The target is a cytosolic protein from Pedobacter, and the sequence used here may be a single domain of it.

Target sequence: MGEYQADQFMASKGYTKLNHNGELIDPLTKAKGKGIDGIWHDPGPPPKYIISETKYGSSKLGKEQLTGDWINKNLDSAISDEKHLDAIQKALDKGTLEKQLLRVDDKGKVITEIITKK

Its binding site brings together a proline-rich loop, the strands on either side, and a helical stretch studded with lysines. Facing it is a helical minibinder of 92 residues.

Starting binder: SKEENEEDIEFELIEFYGLLNRLKEFLPEEVFEELYAKVQAAIEAGNYEKAKALIEEARAKYANKVEDREEFEELAEDMIDTAEEIIEIAQQ

Predicted starting complex, target first:
């Protein structure tokens, strides 16, 4: 349910999806993938990367989700572009990678929260 | 090539802005906001030397006024090094 709305929300901000070969979630496709829900490039200015996880309704972010360890374990399999992968890994190592929770309500409204956990 | 240089500068700018955002942890809010605006204006004007100089000035002015001086100095040094890399790429 919520991943389609979250992808459309992020794309509407001008961000480019880097995971799933850049493919936005289709409204008729049941997303069953594991790992990172969204990896985004914001061309700026200022340019940045964003790692996102989508939660619908009152569902909670898992304790391990969006931690540095969790991202590091899931990142390589999520991105095929080596230059973006290397730059995101550097941002993770430097503590500069932006992490977002995208909460989607039953009307499809998306609210963002910056996640600061390590 | 010119296109490769611009791409390389973008990767360095991502790092530089990420480090700049971390300065919020060390500086008073008003000081940080003013520094950020000046640095961003310099970068958008292509004046990477000015961006570097603004960080050097902030380091000199605040290093003995922050709680965690060692971490602040390391962060500022990383930013200066990144700015120097950008300047070097831009001169090619």
């Amino acid at each position: 349910m919520g991943e389609y709305q979250a992808d459309q929300f992020m794309a509407s901000k001008g961000y480019t999806k880097l995971n799933h070969n850049g493919e936005l979630i289709d409204p008729l496709t049941k997303a069953k993938g594991k790992g990172i829900d969204g990896i985004w490039h914001d061309p700026g200015p200022p340019p940045k990367y964003i790692i996102s996880e989508t939660k619908y309704g009152s569902s909670k972010l898992g304790k391990e989700q969006l931690t540095g360890d969790w991202i590091n374990k899931n990142l390589d399999s999520a991105i095929s572009d080596e230059k973006h992968l290397d730059a995101i890994q550097k941002a993770l190592d430097k503590g500069t990678l932006e992490k977002q929770l995208l909460r989607v309500d039953d009307k499809g409204k998306v609210i963002t929260e910056i996640i600061t956990k390590k | 090539s010119k296109e490769e240089n611009e791409e390389d500068i973008e990767f360095e700018l991502i790092e530089f802005y990420g480090l700049l955002n971390r300065l919020k942890e060390f500086l008073p809010e008003e000081v940080f906001e003013e520094l950020y605006a000046k640095v961003q204006a310099a970068i958008e004007a292509g004046n990477y030397e000015k961006a570097k100089a603004l960080i050097e000035e902030a380091r000199a002015k605040y290093a003995n006024k922050v709680e965690d001086r060692e971490e602040f100095e390391e962060l500022a040094e990383d930013m200066i090094d990144t700015a120097e890399e950008i300047i070097e790429i831009a001169q090619q």

At the outset, the binder's first helix lies across the site. Its E10, I14 and Y17 meet the target's loop around P47, while its E7, F11 and E15 follow the target from K83 to K94. Binder L19 and R22 rest against target T96. All the structures, and every rise or fall in binding, are computed predictions that no measurement has confirmed. Each round edits the best design so far, which we call the parent sequence.

## Round 1: E29L

We begin with E29L, which scores above the starting design. Position 29, in the binder's second helix, makes no lasting contact with the target as either glutamate or leucine, so the contacts do not explain the gain. The edit is carried forward.

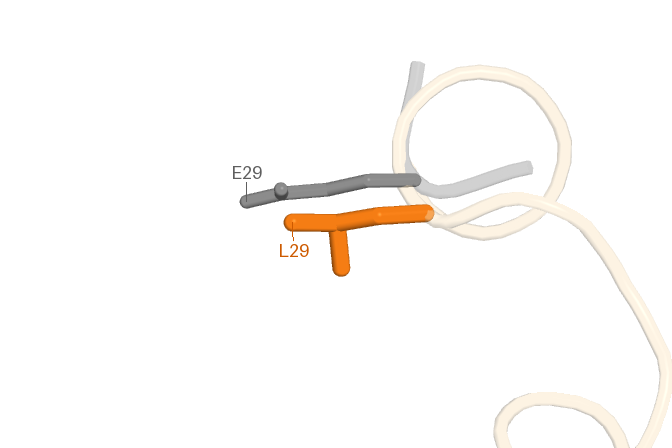
E29L, with the old side chain in gray and the new in orange; target residues, blue in these close-ups, are too distant to appear here. Each close-up shows one of several predicted models, with close polar atoms joined by dashes; the text goes by what most predictions agree on, which may be fewer bonds.

## Round 2: E12A and E15L

Together, E12A and E15L in the first helix are predicted to boost binding, and both join the parent sequence. Position 12 has no stable target contact before or after. At 15, glutamate's salt bridges to target K90 and K94 give way to a leucine lying against K94. Binder E10 also loses hold of target H41 and P47. Leucine may suit the long hydrocarbon stem of lysine, but we cannot credit either edit alone.

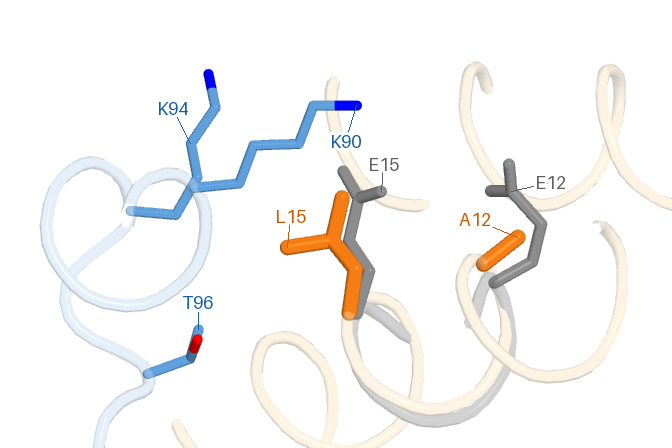
E15L and E12A, with target K90, K94 and T96.

## Round 3: E7A and R22Y

The pair E7A and R22Y scores far below the parent sequence and is dropped. Binder E7 forms a salt bridge with target K83, and binder R22 hydrogen-bonds to the target backbone at K94 while leaning on T96. The variant cannot be placed reliably on the target. Losing either polar anchor could be responsible.

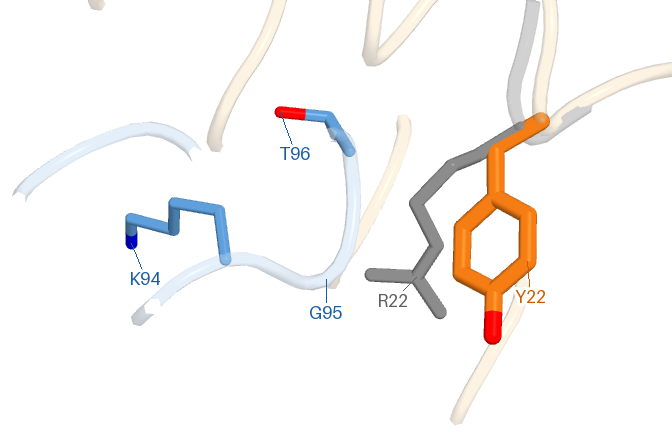
R22Y beside target K94, G95 and T96.

## Round 4: L15K

L15K is predicted to diminish binding sharply, so leucine stays. Leucine nestles against target K94, whereas the lysine variant has no dependable bound arrangement. Repulsion between the two lysines is a plausible cause.

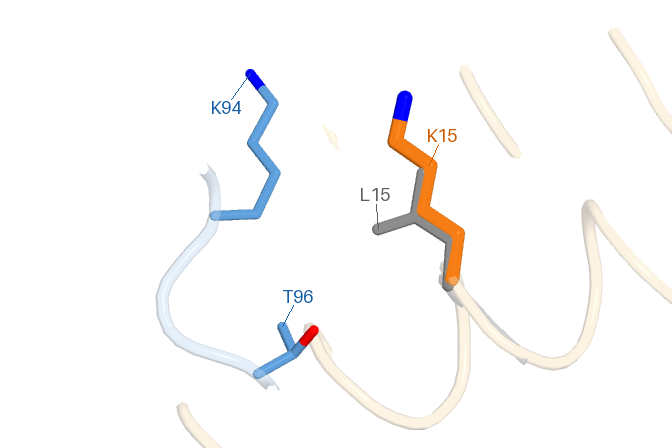
L15K laid onto the earlier design's pose, with target K94 and T96.

## Round 5: F11Q

With F11Q, the design scores below the parent sequence, and we keep phenylalanine. Its ring covers K83, H84 and A87 on the target helix, which glutamine only grazes. Binder D8 gains a salt bridge to target K83, and binder E10 regains target H41 and P47, but these apparently cannot replace the lost nonpolar packing.

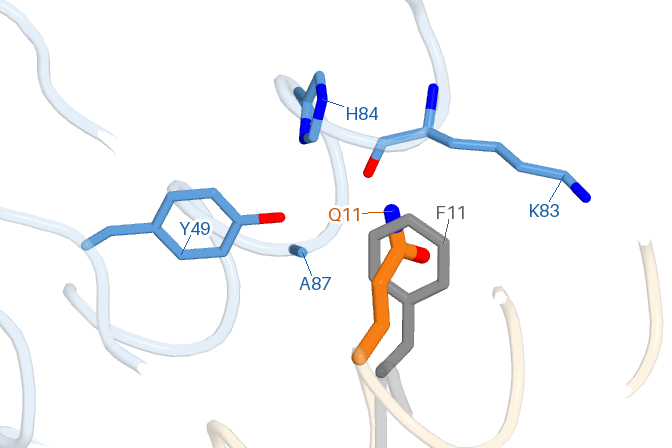
F11Q among target Y49, K83, H84 and A87.

## Round 6: E10Y

E10Y is predicted to boost binding and enters the parent sequence. The glutamate, on the first helix, has no consistent partner on the target. Tyrosine settles against target H41 and P47 and hydrogen-bonds to H41 and the backbone of P43. Binder E7 also packs against target K83. Tyrosine seems to suit this corner by offering a flat ring to histidine and proline, along with a hydroxyl for nearby polar groups.

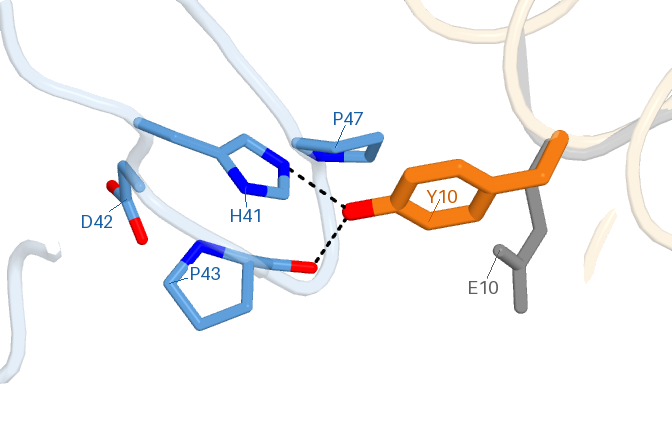
E10Y with target H41, D42, P43 and P47.

## Round 7: L19E and Y36H

Combining L19E with Y36H scores below the parent sequence, and neither is kept. Binder L19 rests on target T96, while glutamate merely brushes T96 and K94. Binder position 36 skims target P46 either way. New packing of binder Q40 and E44 on the proline loop does not rescue the design. The lost leucine contact is the likelier cause, though it is not isolated.

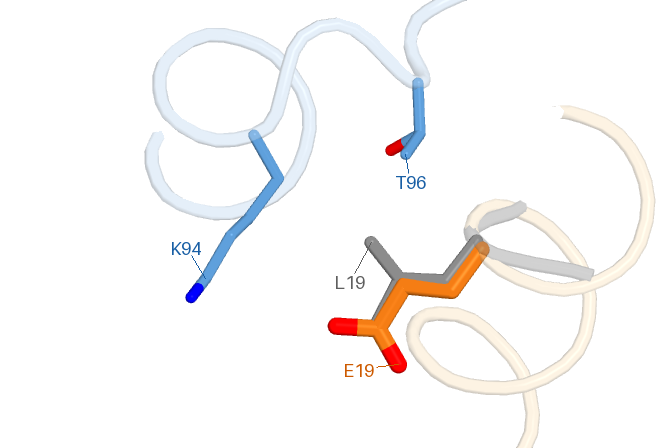
L19E near target K94 and T96.

## Round 8: I14K

I14K scores far below the parent sequence and is set aside. Isoleucine, midway along the first helix, fits against target P47 and Y49. With lysine, the binder's placement becomes uncertain, probably because a charge is costly to bury against those rings.

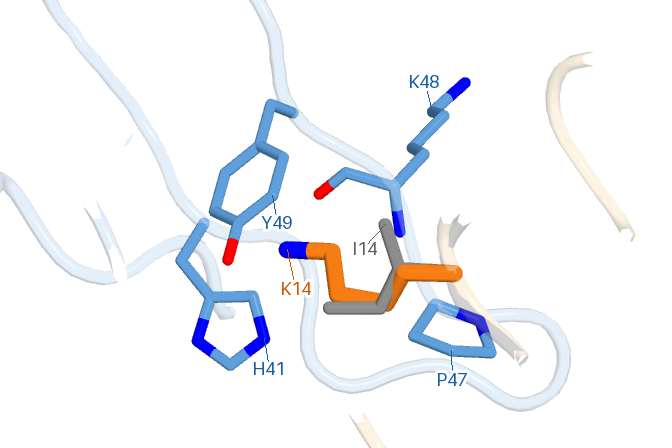
I14K laid onto the earlier design's pose, with target H41, P47, K48 and Y49.

## Round 9: F11H

F11H is predicted to diminish binding greatly, so the parent sequence stands. Histidine keeps contact with target K83 and A87, loses H84, and adds a hydrogen bond to Y49. Binder D8 again pairs with target K83. As with glutamine, polarity seems unwelcome here, although the contacts do not explain why histidine fares worse.

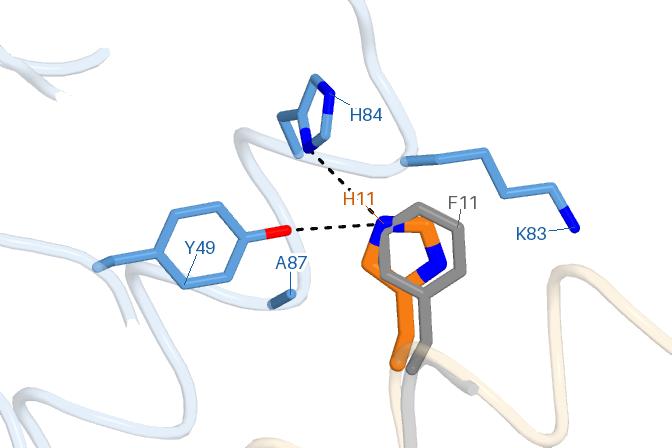
F11H with target Y49, K83, H84 and A87.

## Round 10: L19K

L19K scores far below the parent sequence and is discarded. Where leucine sits on target T96, lysine lies against target K94, bringing like charges together. Binder R22 also loses its hydrogen bond to the K94 backbone, though binder L15 gains contact with target K90. Repulsion and the lost bond may both contribute.

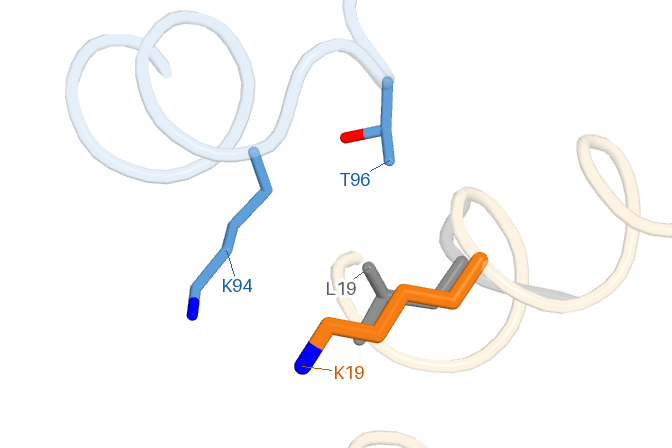
L19K beside target K94 and T96.

## Round 11: F11L

F11L scores about level with the parent sequence, which keeps F11. Leucine holds on to target K83 but not H84 or A87. Elsewhere, binder D8, I14 and L15 pick up target K83, K48 and K90, respectively, while binder E7 loses its packing on K83 and Y10 its bond to target P43. Set beside glutamine and histidine, leucine suggests that being nonpolar matters more here than being aromatic.

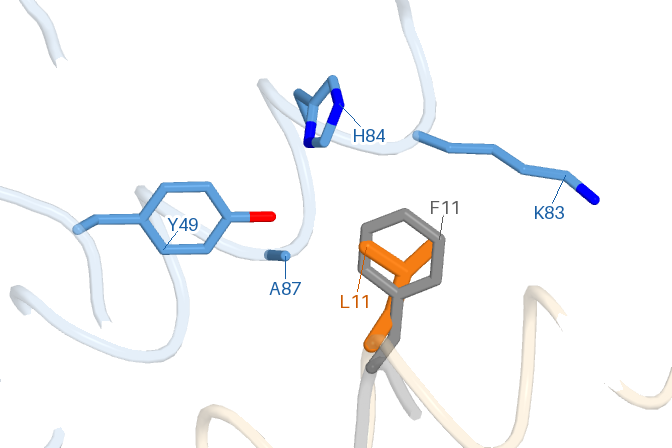
F11L among target Y49, K83, H84 and A87.

## Round 12: D78Y

D78Y, in the binder's fourth helix, leaves predicted binding essentially unchanged and is not adopted. Aspartate both touches target K94 and forms a salt bridge with it, and tyrosine keeps only the touch. That bridge may be dispensable, or a new one from binder D8 to target K83 may compensate.

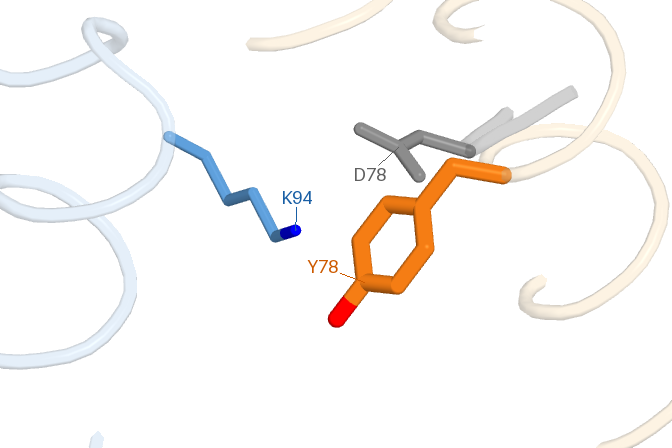
D78Y next to target K94.

## Round 13: D8E and Y10F

D8E and Y10F together are predicted to diminish binding, and both are dropped. Binder position 8 loses only a glancing contact with target K83. At 10, phenylalanine still meets target H41 but gives up P47 and the hydrogen bonds to H41 and P43. This points to the missing hydroxyl, though D8E may contribute.

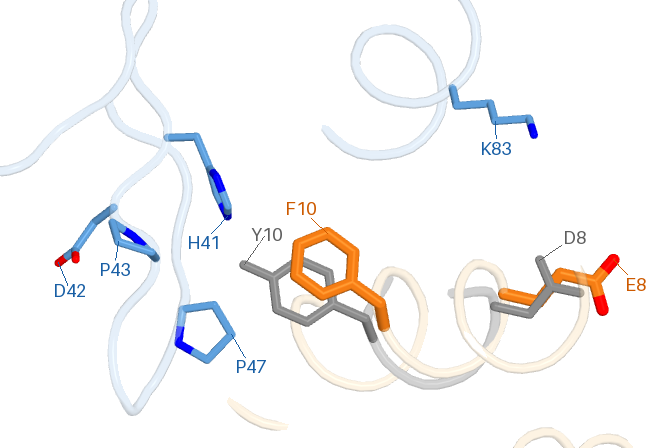
Y10F and D8E, with target H41, D42, P43, P47 and K83.

## Round 14: L29E and Q40R

L29E with Q40R scores about the same as the parent sequence, which stays as it is. Both sit in the second helix. Position 29 remains out of contact, while arginine turns a faint touch on the target's loop into a hydrogen bond with the P45 backbone. Since L29E undoes our first gain, the edits may offset each other.

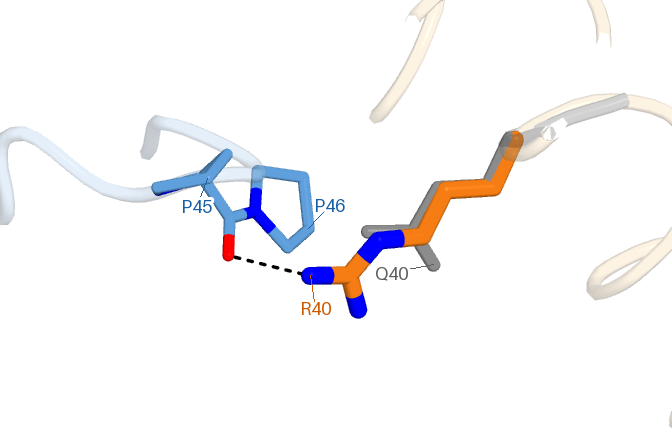
Q40R near target P45 and P46.

## Round 15: Y10I and E44I

The design with Y10I and E44I scores far below the parent sequence and goes no further. Isoleucine at 10 retains none of tyrosine's contacts with target H41, P43 and P47. Binder position 44 loses only a light touch on target P45, so losing tyrosine is the more probable explanation.

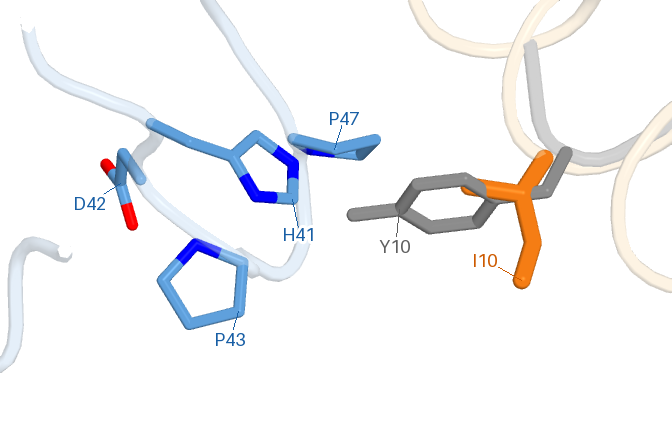
Y10I with target H41, D42, P43 and P47.

## Round 16: Y10F and I14V

Y10F plus I14V is predicted to diminish binding steeply, and neither is retained. Phenylalanine still lies against target H41 and P47, and valine against P47 and Y49. However, tyrosine's hydrogen bonds are gone, and valine is a carbon smaller than isoleucine. Looser packing may compound the loss of the hydroxyl.

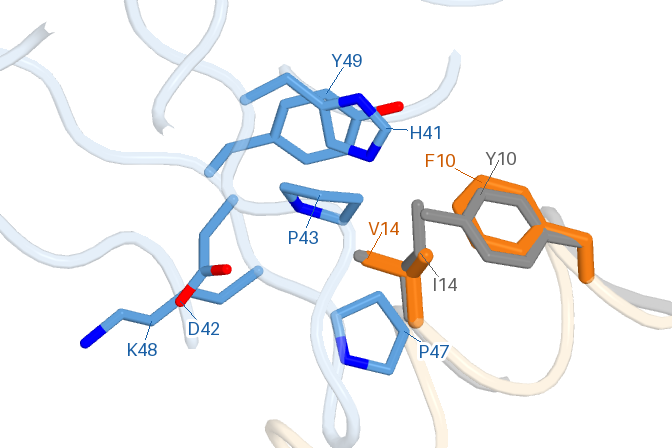
Y10F and I14V, with target H41, P43, P47 and Y49 among the residues drawn.

## Round 17: Y36V

Y36V makes little difference to predicted binding, and tyrosine stays. This second-helix residue only skims target P46, and valine makes no lasting contact, so there is apparently little to lose.

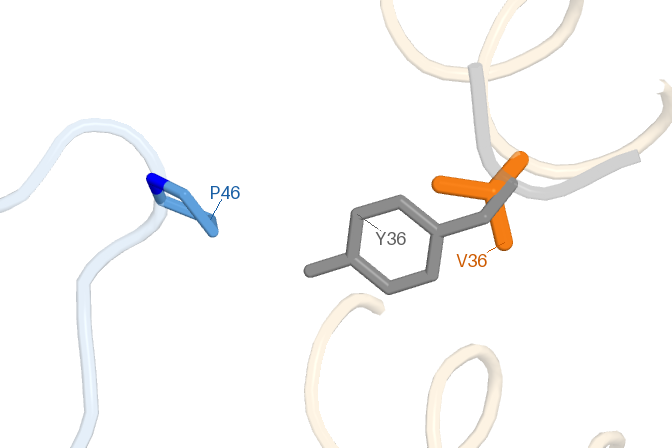
Y36V near target P46.

## Round 18: F11L and Q40T

F11L with Q40T scores on a par with the parent sequence and is not carried forward. Leucine again keeps only target K83, and threonine loses glutamine's faint contact with target P45 and P46. As in round 11, binder D8 and I14 gain contacts while E7 and Y10 give some up. Q40T appears to change little.

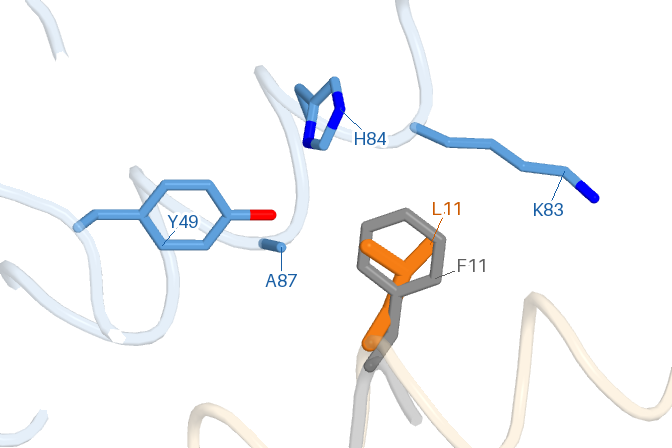
F11L beside target Y49, K83, H84 and A87.

## What this target wants

The best design is the one from round 6. It carries E10Y, E12A, E15L and E29L, scores far above the start, and has a confidently predicted interface.

Final binder: SKEENEEDIYFALILFYGLLNRLKEFLPLEVFEELYAKVQAAIEAGNYEKAKALIEEARAKYANKVEDREEFEELAEDMIDTAEEIIEIAQQ

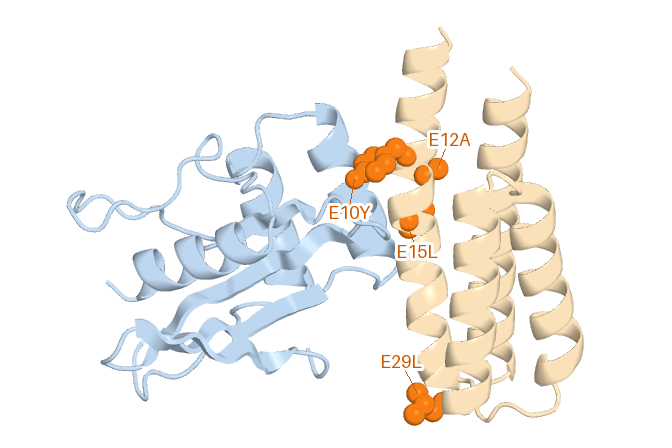
The final complex, with the target in pale blue, the binder in pale orange, and side chains that differ from the start as orange spheres.

The predictions favor an interface carried by the binder's first helix. At position 10 they prefer tyrosine, which combines packing on target H41 and P47 with hydrogen bonds. Beside it they favor a nonpolar strip: phenylalanine or leucine at 11 against the target helix, isoleucine at 14 on target P47 and Y49, and leucines at 15 and 19 by target K94 and T96. Binder E7 and R22 look worth keeping, though they are only tested together, and binder Y17 contacts the proline loop but is never varied.

Binder positions 36, 40 and 78 appear more tolerant. What the predictions disfavor is a polar residue at 11, lysine at 14, 15 or 19, and combinations that remove Y10. Even on this lysine-rich target, an added salt bridge or hydrogen bond is not expected to make up for a break in the nonpolar strip.